The starting design was an 80-residue helical minibinder, modelled against baseplate assembly protein W.

Target sequence: MSGRGNTTTEPTNGVNMLGMDRNTGKPLSGVDHICQSIVDILTTPLGTRVMLPEYGSKLFDLVDNPTDPSLAMRIMMESAGAIARWEPRVRIDRINVLAVDIGKITILIIATDIETQQRLEFNNMELIF

Starting binder sequence: DEKLKEIAKELKKQGMNQVLILSILAFMEGNEDEYLEIYDAFYKKYGFTKKDVKKLAKKLKKKYKVKKFTPKDILEAVLN

Backbone model:
Amino acid sequence: MSGRGNTTTEPTNGVNMLGMDRNTGKPLSGVDHICQSIVDILTTPLGTRVMLPEYGSKLFDLVDNPTDPSLAMRIMMESAGAIARWEPRVRIDRINVLAVDIGKITILIIATDIETQQRLEFNNMELIF
Amino acid sequence: DEKLKEIAKELKKQGMNQVLILSILAFMEGNEDEYLEIYDAFYKKYGFTKKDVKKLAKKLKKKYKVKKFTPKDILEAVLN
Repeated sequence: MSGRGNTTTEPTNGVNMLGMDRNTGKPLSGVDHICQSIVDILTTPLGTRVMLPEYGSKLFDLVDNPTDPSLAMRIMMESAGAIARWEPRVRIDRINVLAVDIGKITILIIATDIETQQRLEFNNMELIF
Repeated sequence: DEKLKEIAKELKKQGMNQVLILSILAFMEGNEDEYLEIYDAFYKKYGFTKKDVKKLAKKLKKKYKVKKFTPKDILEAVLN
């Protein structure tokens, strides 16, 4: 999956990251880059990148077990681990699993840009598998 | 469980983020399979290894005399 949907829009830092700039077509900001990177990491199954087989996350495998009582915990931990490994620009402060549907996880992520100390809010991040 | 909430509050006061706290509480439950999905890079960012987290969880369980609890109890302790 390409992240092309976000490459032509420019949300602002942490305030209106979600739902911003899809209509304006403004240049991609650093916050948009981070958002696109997080989505790519979380939706890329491990082993998909031949030259980098450890890139991505195991979230694809988790959506196959919707009745697991620990599912939300597993999604939170796997997401935080994968982002920590592959997206060095942020520190994760909070993750909430908002919904798990067939082929889709909706999450809230609150993060801090390590360099700028800006709070980043991804309030309804839809992960499509 | 009020003890899990107390532990989570103390760990948050020490600067630990929600997911690190979550992993510590999950180790206290003794469900090690859930920990295999956390990468060392995450723990290292906060000065821990996976082994350190497991050791801390055991110490906290003994200190607070925490007994039986569920994934729901853990989530309630960390989500607010």

The binder lay across a target helix and the neighbouring strand. Its Val19 and Leu22, in helix 2, and Pro71, Ile74 and Leu75, in helix 5, covered a nonpolar patch that included target Met73, Met76 and Met77. Helix 3 rested against target Ala80, Gly81, Ala84 and Arg85, while binder Asn17, Gln18 and Lys45 hydrogen-bonded to the strand's backbone. All structures here were computed, and every statement about binding comes from a prediction of interface quality rather than a measurement.

## Step 1: L22Y/P71S

L22Y/P71S ranked far worse than the start. Binder Leu22 had nestled among target Met73, Met76 and Met77, and Pro71 had touched target Ser70 and Met73. The variant could not be placed reliably. Tyrosine may have been too bulky, or serine too polar, but the two effects could not be separated.

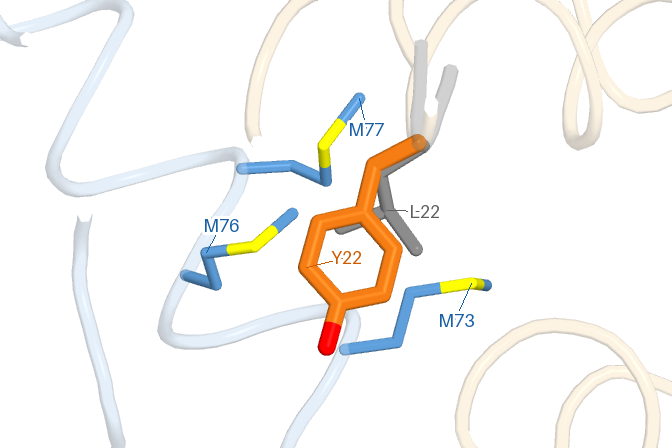
L22Y beside target Met73, Met76 and Met77, with the old side chain gray, the new one orange and target residues blue. In every panel, a dashed line is a polar contact in that particular model; the text counts only contacts that most of the models share.

## Step 2: E37H/I74F

Predicted binding was much weaker with E37H/I74F, and no dependable complex emerged. Binder Glu37, in a loop, had made no lasting target contact, whereas Ile74 had leaned on target Met73. A rigid ring in place of isoleucine might have crowded that contact, though histidine could also have contributed.

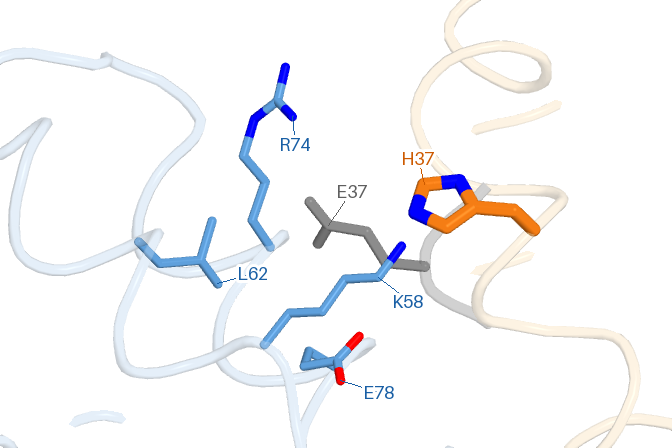
E37H, with the variant laid onto the earlier pose, near target Lys58, Leu62, Arg74 and Glu78.

## Step 3: A41I/K45Q

A41I/K45Q, both in helix 3, was predicted to boost binding. Binder Ala41 had touched target Arg85, and the larger isoleucine reached Ala84 as well. Gln45 kept lysine's hydrogen bond to the target Val90 backbone and added contact with Arg91. Elsewhere, helix 5 settled against target Pro69. Fuller packing and less positive charge near the target's arginines plausibly helped. This became the best design so far.

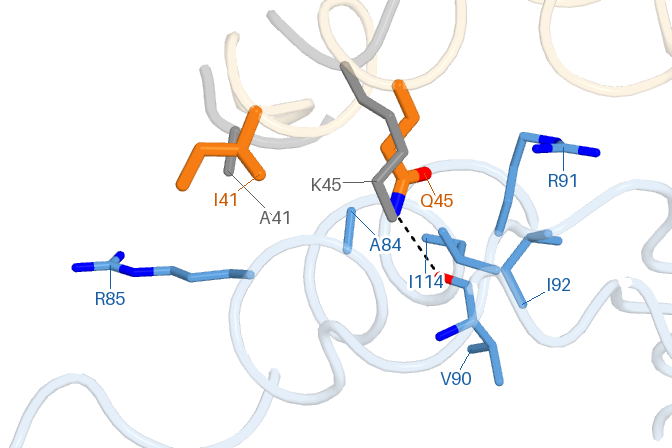
K45Q and A41I with target Ala84, Arg85, Val90, Arg91, Ile92 and Ile114.

## Step 4: V19R

V19R alone ranked far below the best design so far and left the binder's position uncertain. In the preceding model, binder Val19 had lain against target Arg94, beside the nonpolar patch. A long, positive side chain probably suited neither the confined space nor the neighbouring charge.

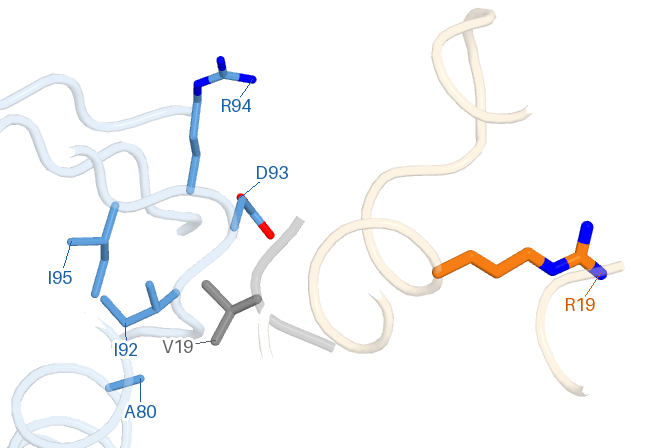
V19R, with the variant laid onto the earlier pose, near target Ala80 and Ile92 to Ile95.

## Step 5: Q18M/L22T/I74V

Q18M/L22T/I74V was predicted to diminish binding sharply, with no trustworthy placement. The side chain of binder Gln18 had hydrogen-bonded to the target Ile95 backbone and to Asn96, a role methionine is poorly equipped for. Threonine and valine also offered less nonpolar surface than Leu22 and Ile74 had presented to the target's methionines. Any of these changes could have mattered.

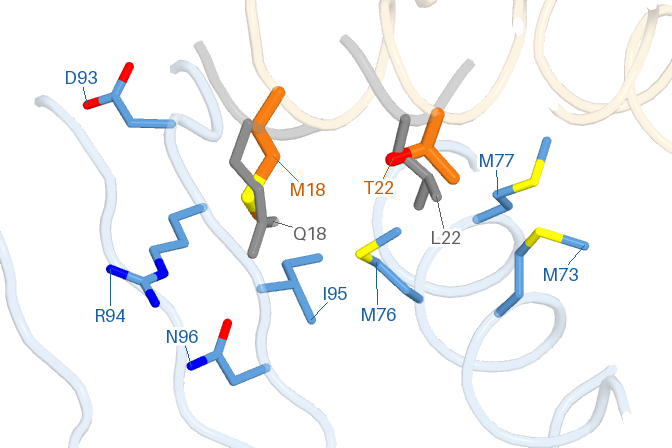
Q18M and L22T with target Met73, Met76, Met77 and Asp93 to Asn96.

## Step 6: Y43L/Q45K

The ranking was worse with Y43L/Q45K. Neither tyrosine nor leucine at binder position 43 engaged the target consistently. The restored Lys45 still bonded to the target Val90 backbone but rested on Ala84 instead of Arg91. The returning charge may have been unwelcome, or losing Tyr43 may have affected the binder's own fold.

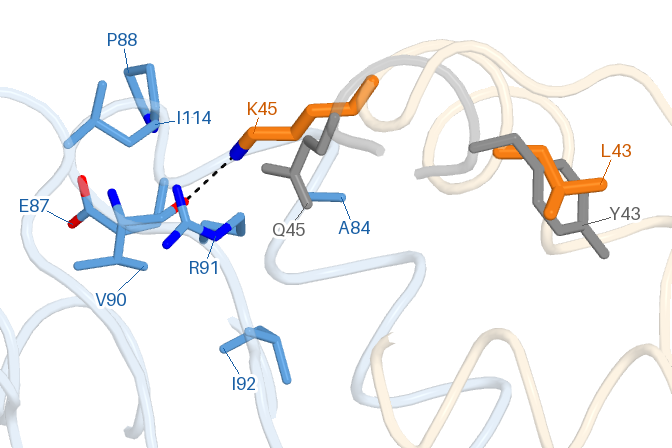
Q45K and Y43L with target residues including Ala84, Val90, Arg91 and Ile92.

## Step 7: Y39N

Y39N gave stronger predicted binding. Binder Tyr39, in helix 3, had lain over target Gly81 and Arg85, whereas asparagine hydrogen-bonded to the Gly81 backbone. Glycine leaves the main chain of a helix exposed, which likely made this a good place for a short polar side chain. The substitution was carried forward with A41I/K45Q.

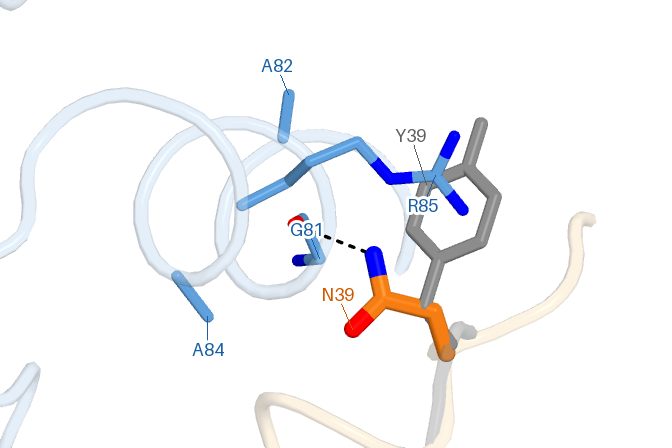
Y39N with target Gly81, Ala82, Ala84 and Arg85.

## Step 8: V19Y/E34Y/I74M

V19Y/E34Y/I74M ranked much worse, and its docking was unreliable. Binder Val19 had touched target Ala80, Ile74 had touched Met73, and the backbone of Glu34, in a loop, had hydrogen-bonded to Arg74. Crowding at position 19 would fit the earlier arginine result, although the other substitutions could share the blame.

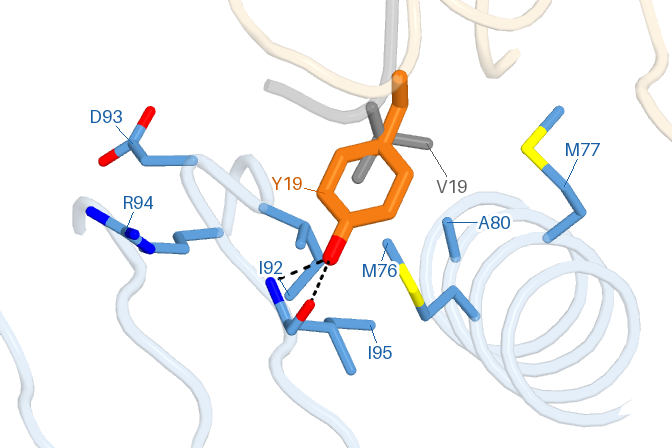
V19Y with target Met76, Met77, Ala80 and Ile92 to Ile95.

## Step 9: I38D/V78A

Predicted binding weakened with I38D/V78A. Binder Ile38, in a loop, had covered target Met77, while aspartate only grazed Arg85. In helix 5, Val78 had brushed target Met76 and Arg94, and alanine made no regular contact. That helix also lost its hold on target Pro69. Reduced packing was a plausible cause, but it could not be assigned to either substitution.

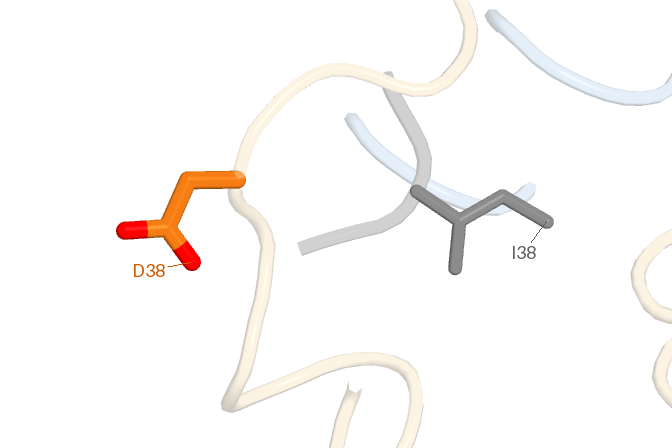
I38D, with the old binder laid onto the new pose and no target residue close enough to be drawn.

## Step 10: L22M

L22M ranked worse than the best design so far. The binder's new methionine met the same target residues as leucine, Met73, Met76 and Met77, but helix 5 lost contact with target Pro69. The local contacts did not explain the decline; perhaps branched leucine held the binder more firmly than a flexible chain could.

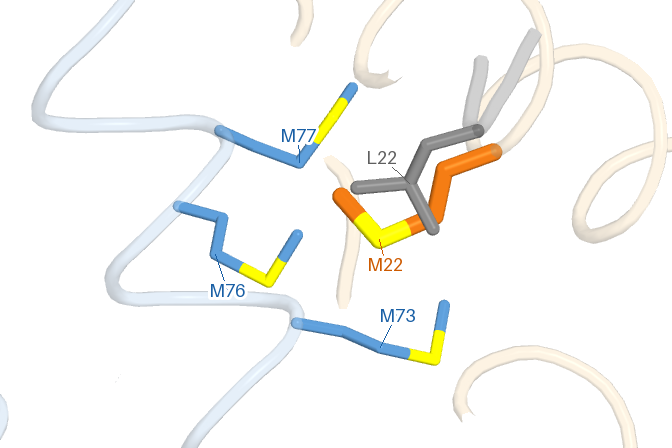
L22M among target Met73, Met76 and Met77.

## Step 11: Q18W/F42Y

A large drop in predicted binding followed Q18W/F42Y. Binder Trp18 still lay on target Arg94 but lost glutamine's hydrogen bonds to Asp93, Ile95 and Asn96. Tyr42, in helix 3, kept phenylalanine's contacts with target Ala80 and Ala84 and added a bond to the Ile92 backbone. Binder Lys12 also moved away from the like-charged target Arg94. Since those latter changes looked favorable, the lost strand bonds were the likelier cause.

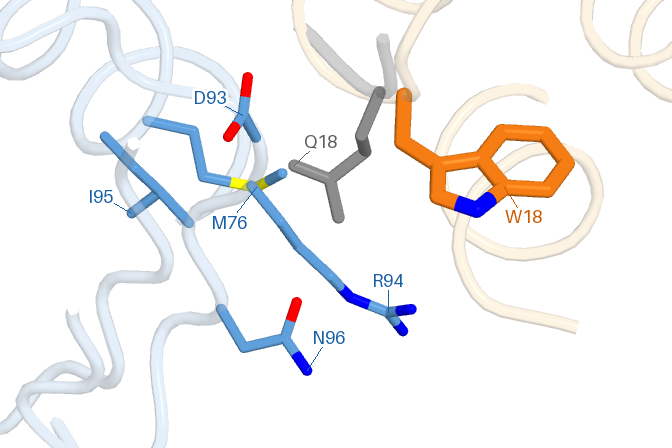
Q18W with target Met76 and Asp93 to Asn96.

## Step 12: S23V/F42L

S23V/F42L was predicted to diminish binding. In helix 2, Val23 sat against target Met77, which serine had only skimmed, while binder Ile38 shifted from Met77 to Gly81. Leu42 lost the phenyl ring's contacts with target Ala80 and Ala84. Those alanines form a shallow surface that leucine may have been too short to reach.

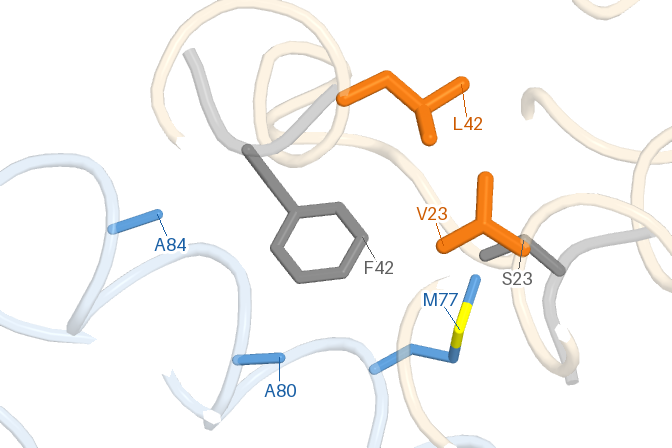
F42L and S23V with target Met77, Ala80 and Ala84.

## Step 13: N39L/V78K

With N39L/V78K the design ranked far worse and had no credible bound arrangement. Leucine's side chain could not reproduce the bond from binder Asn39 to the target Gly81 backbone. Lysine put a positive charge where Val78 had lightly touched target Met76 and Arg94. Either could have unsettled the interface.

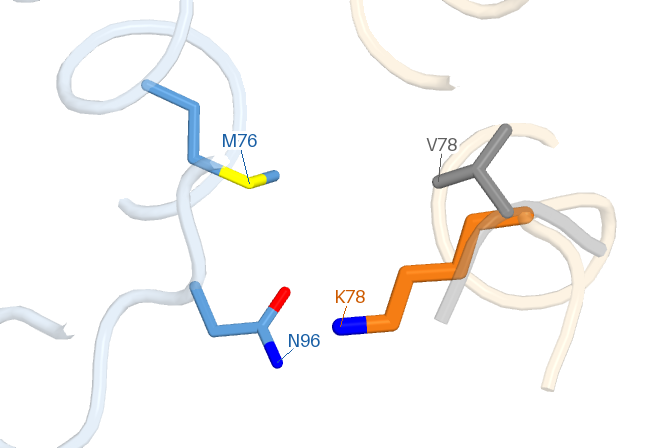
V78K near target Met76 and Asn96.

## Step 14: L36M/Q45L

L36M/Q45L left predicted binding about the same and was not kept. Binder Leu36, in a loop, had grazed target Met77, and methionine grazed Arg74 too. Gln45 had only faint contacts in the preceding model, and leucine retained just a light touch on target Ala84. Binder Asn17 lost its contact with target Asp93. Both substituted positions appeared peripheral, which may explain the tolerance.

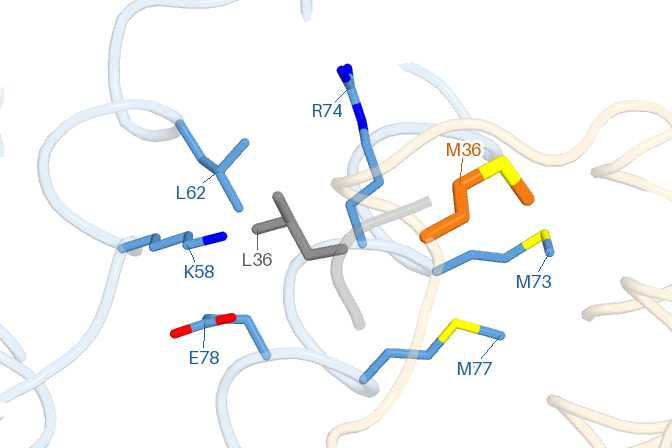
L36M with target Lys58, Leu62, Met73, Arg74, Met77 and Glu78.

## Step 15: Q18N/A26K/N39P

Q18N/A26K/N39P ranked better and became the best design so far. Binder Asn18 lost the main-chain bond to target Asp93 but, being another amide, kept the bonds to Ile95 and Asn96. Lys26, in helix 2, gave up alanine's faint touch on target Met73. Pro39 traded a hydrogen bond for packing on target Gly81 and Arg85. Binder Val19 gained target Met77, while Glu34, Tyr35 and Pro71 lost contacts. These mixed changes did not clearly explain the gain.

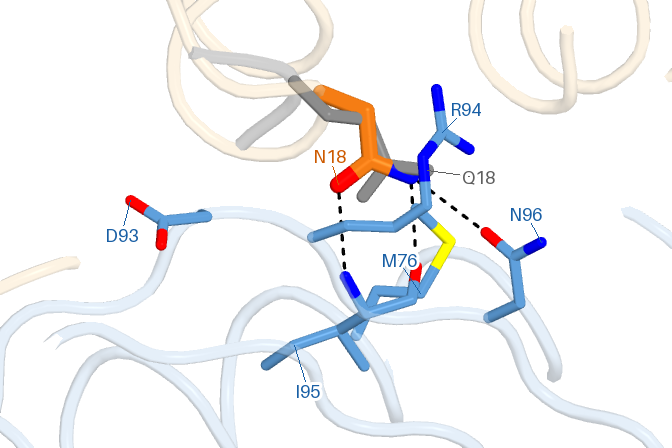
Q18N with target Met76 and Asp93 to Asn96.

## Step 16: I38D/P39N

I38D/P39N strengthened predicted binding and was carried forward. Binder Asp38 again left target Met77 and only brushed Arg85. Asn39 exchanged proline's packing for a hydrogen bond, this time to the target Met77 backbone. Binder Val19 gained target Met76, Lys26 reached Met73, and Asp33 formed a salt bridge with Arg74, suggesting that the binder had reseated. I38D had accompanied a decline in step 9, so its own contribution remained unclear.

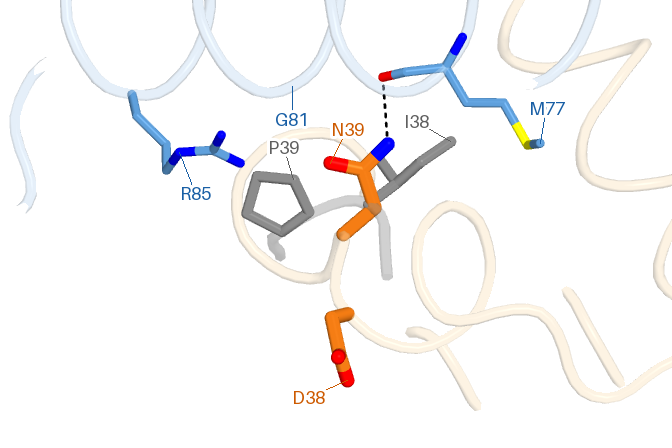
P39N and I38D with target Met77, Gly81 and Arg85.

## Step 17: V19I/N80R

Binding was predicted to be far weaker with V19I/N80R. Binder Ile19 kept valine's contacts with target Met76, Ala80 and Ile95 but lost Met77, and Asn39 lost its bond to the Met77 backbone. At the binder's C-terminus, Arg80 lay on target Arg94 and bonded to it through its own backbone, where asparagine had hardly made contact. Extra bulk at position 19 or repulsion between the arginines may have outweighed that gain.

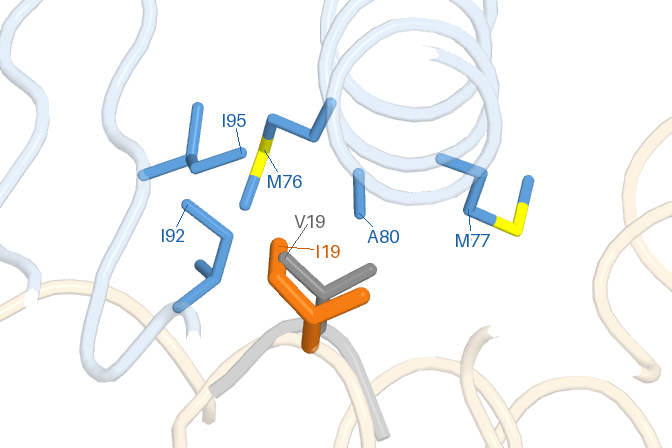
V19I with target Met76, Met77, Ala80, Ile92 and Ile95.

## Step 18: N17M/I41E/Q45L

N17M/I41E/Q45L ranked far worse. In the loop before helix 2, Met17 stayed against target Ile92 and Asp93 but lacked asparagine's bond to the Ile92 backbone. Glu41 gave up isoleucine's packing on target Ala84 and scarcely reached Arg85, while Leu45 lost glutamine's contact with Ala84. Binder Tyr35 also left target Leu62, and Asn39 lost its hydrogen bond. Q45L had been tolerated in step 14, pointing tentatively to the other two substitutions.

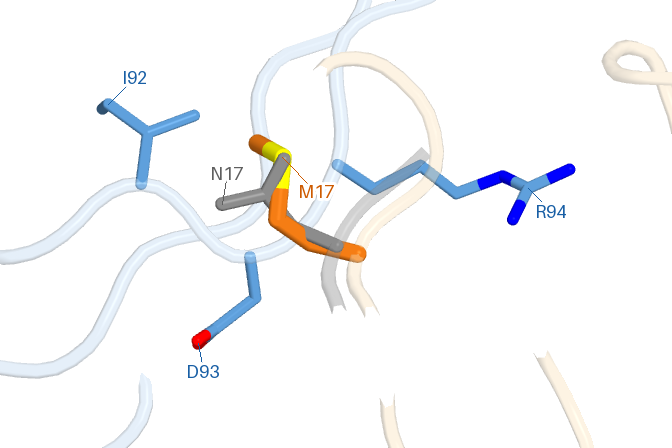
N17M with target Ile92, Asp93 and Arg94.

## The resulting design

The best design overall came from step 16 and differed from the start by Q18N/A26K/I38D/Y39N/A41I/K45Q. It ranked far better than the starting design, and its interface was modelled with confidence.

Final binder sequence: DEKLKEIAKELKKQGMNNVLILSILKFMEGNEDEYLEDNDIFYKQYGFTKKDVKKLAKKLKKKYKVKKFTPKDILEAVLN

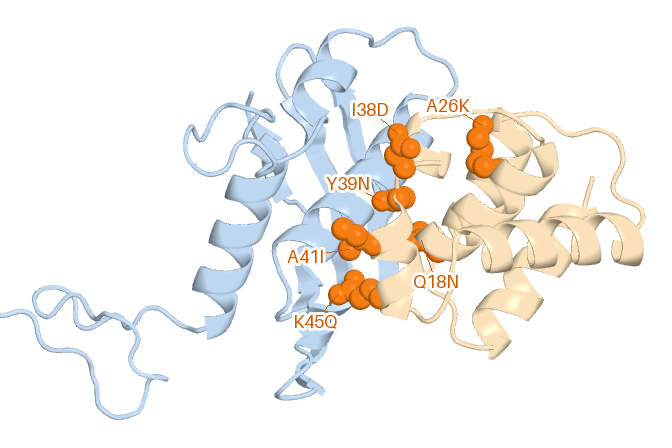
The whole final complex, with the target pale blue, the binder pale orange and side chains that differ from the start as orange spheres.

## What the target asks of a binder

The predictions favored compact nonpolar side chains over target Met73, Met76, Met77 and Ala80, supplied by binder Val19, Leu22 and Ile74. Every variant altering one of these ranked worse, though only V19R and L22M were tested alone. Farther along the target helix, the favored designs placed Phe42 on Ala80 and Ile41 on Ala84 and Arg85.

Exposed target backbone appeared to call for amides: binder Asn17 at Ile92, asparagine or glutamine at position 18 for Ile95 and Asn96, and Asn39 near Met77 and Gly81, although proline also featured there in an improved design. At the rim of the final model, binder Asp33 and Glu34 paired with target Arg74 and Lys58, and Tyr35 lay across the nearby surface, though no substitution isolated their value.

The predictions argued against enlarging position 19, replacing Leu22, shrinking Phe42, or exchanging the strand-binding amides for nonpolar residues. More tentatively, they disfavored adding positive charge near target Arg91 and Arg94.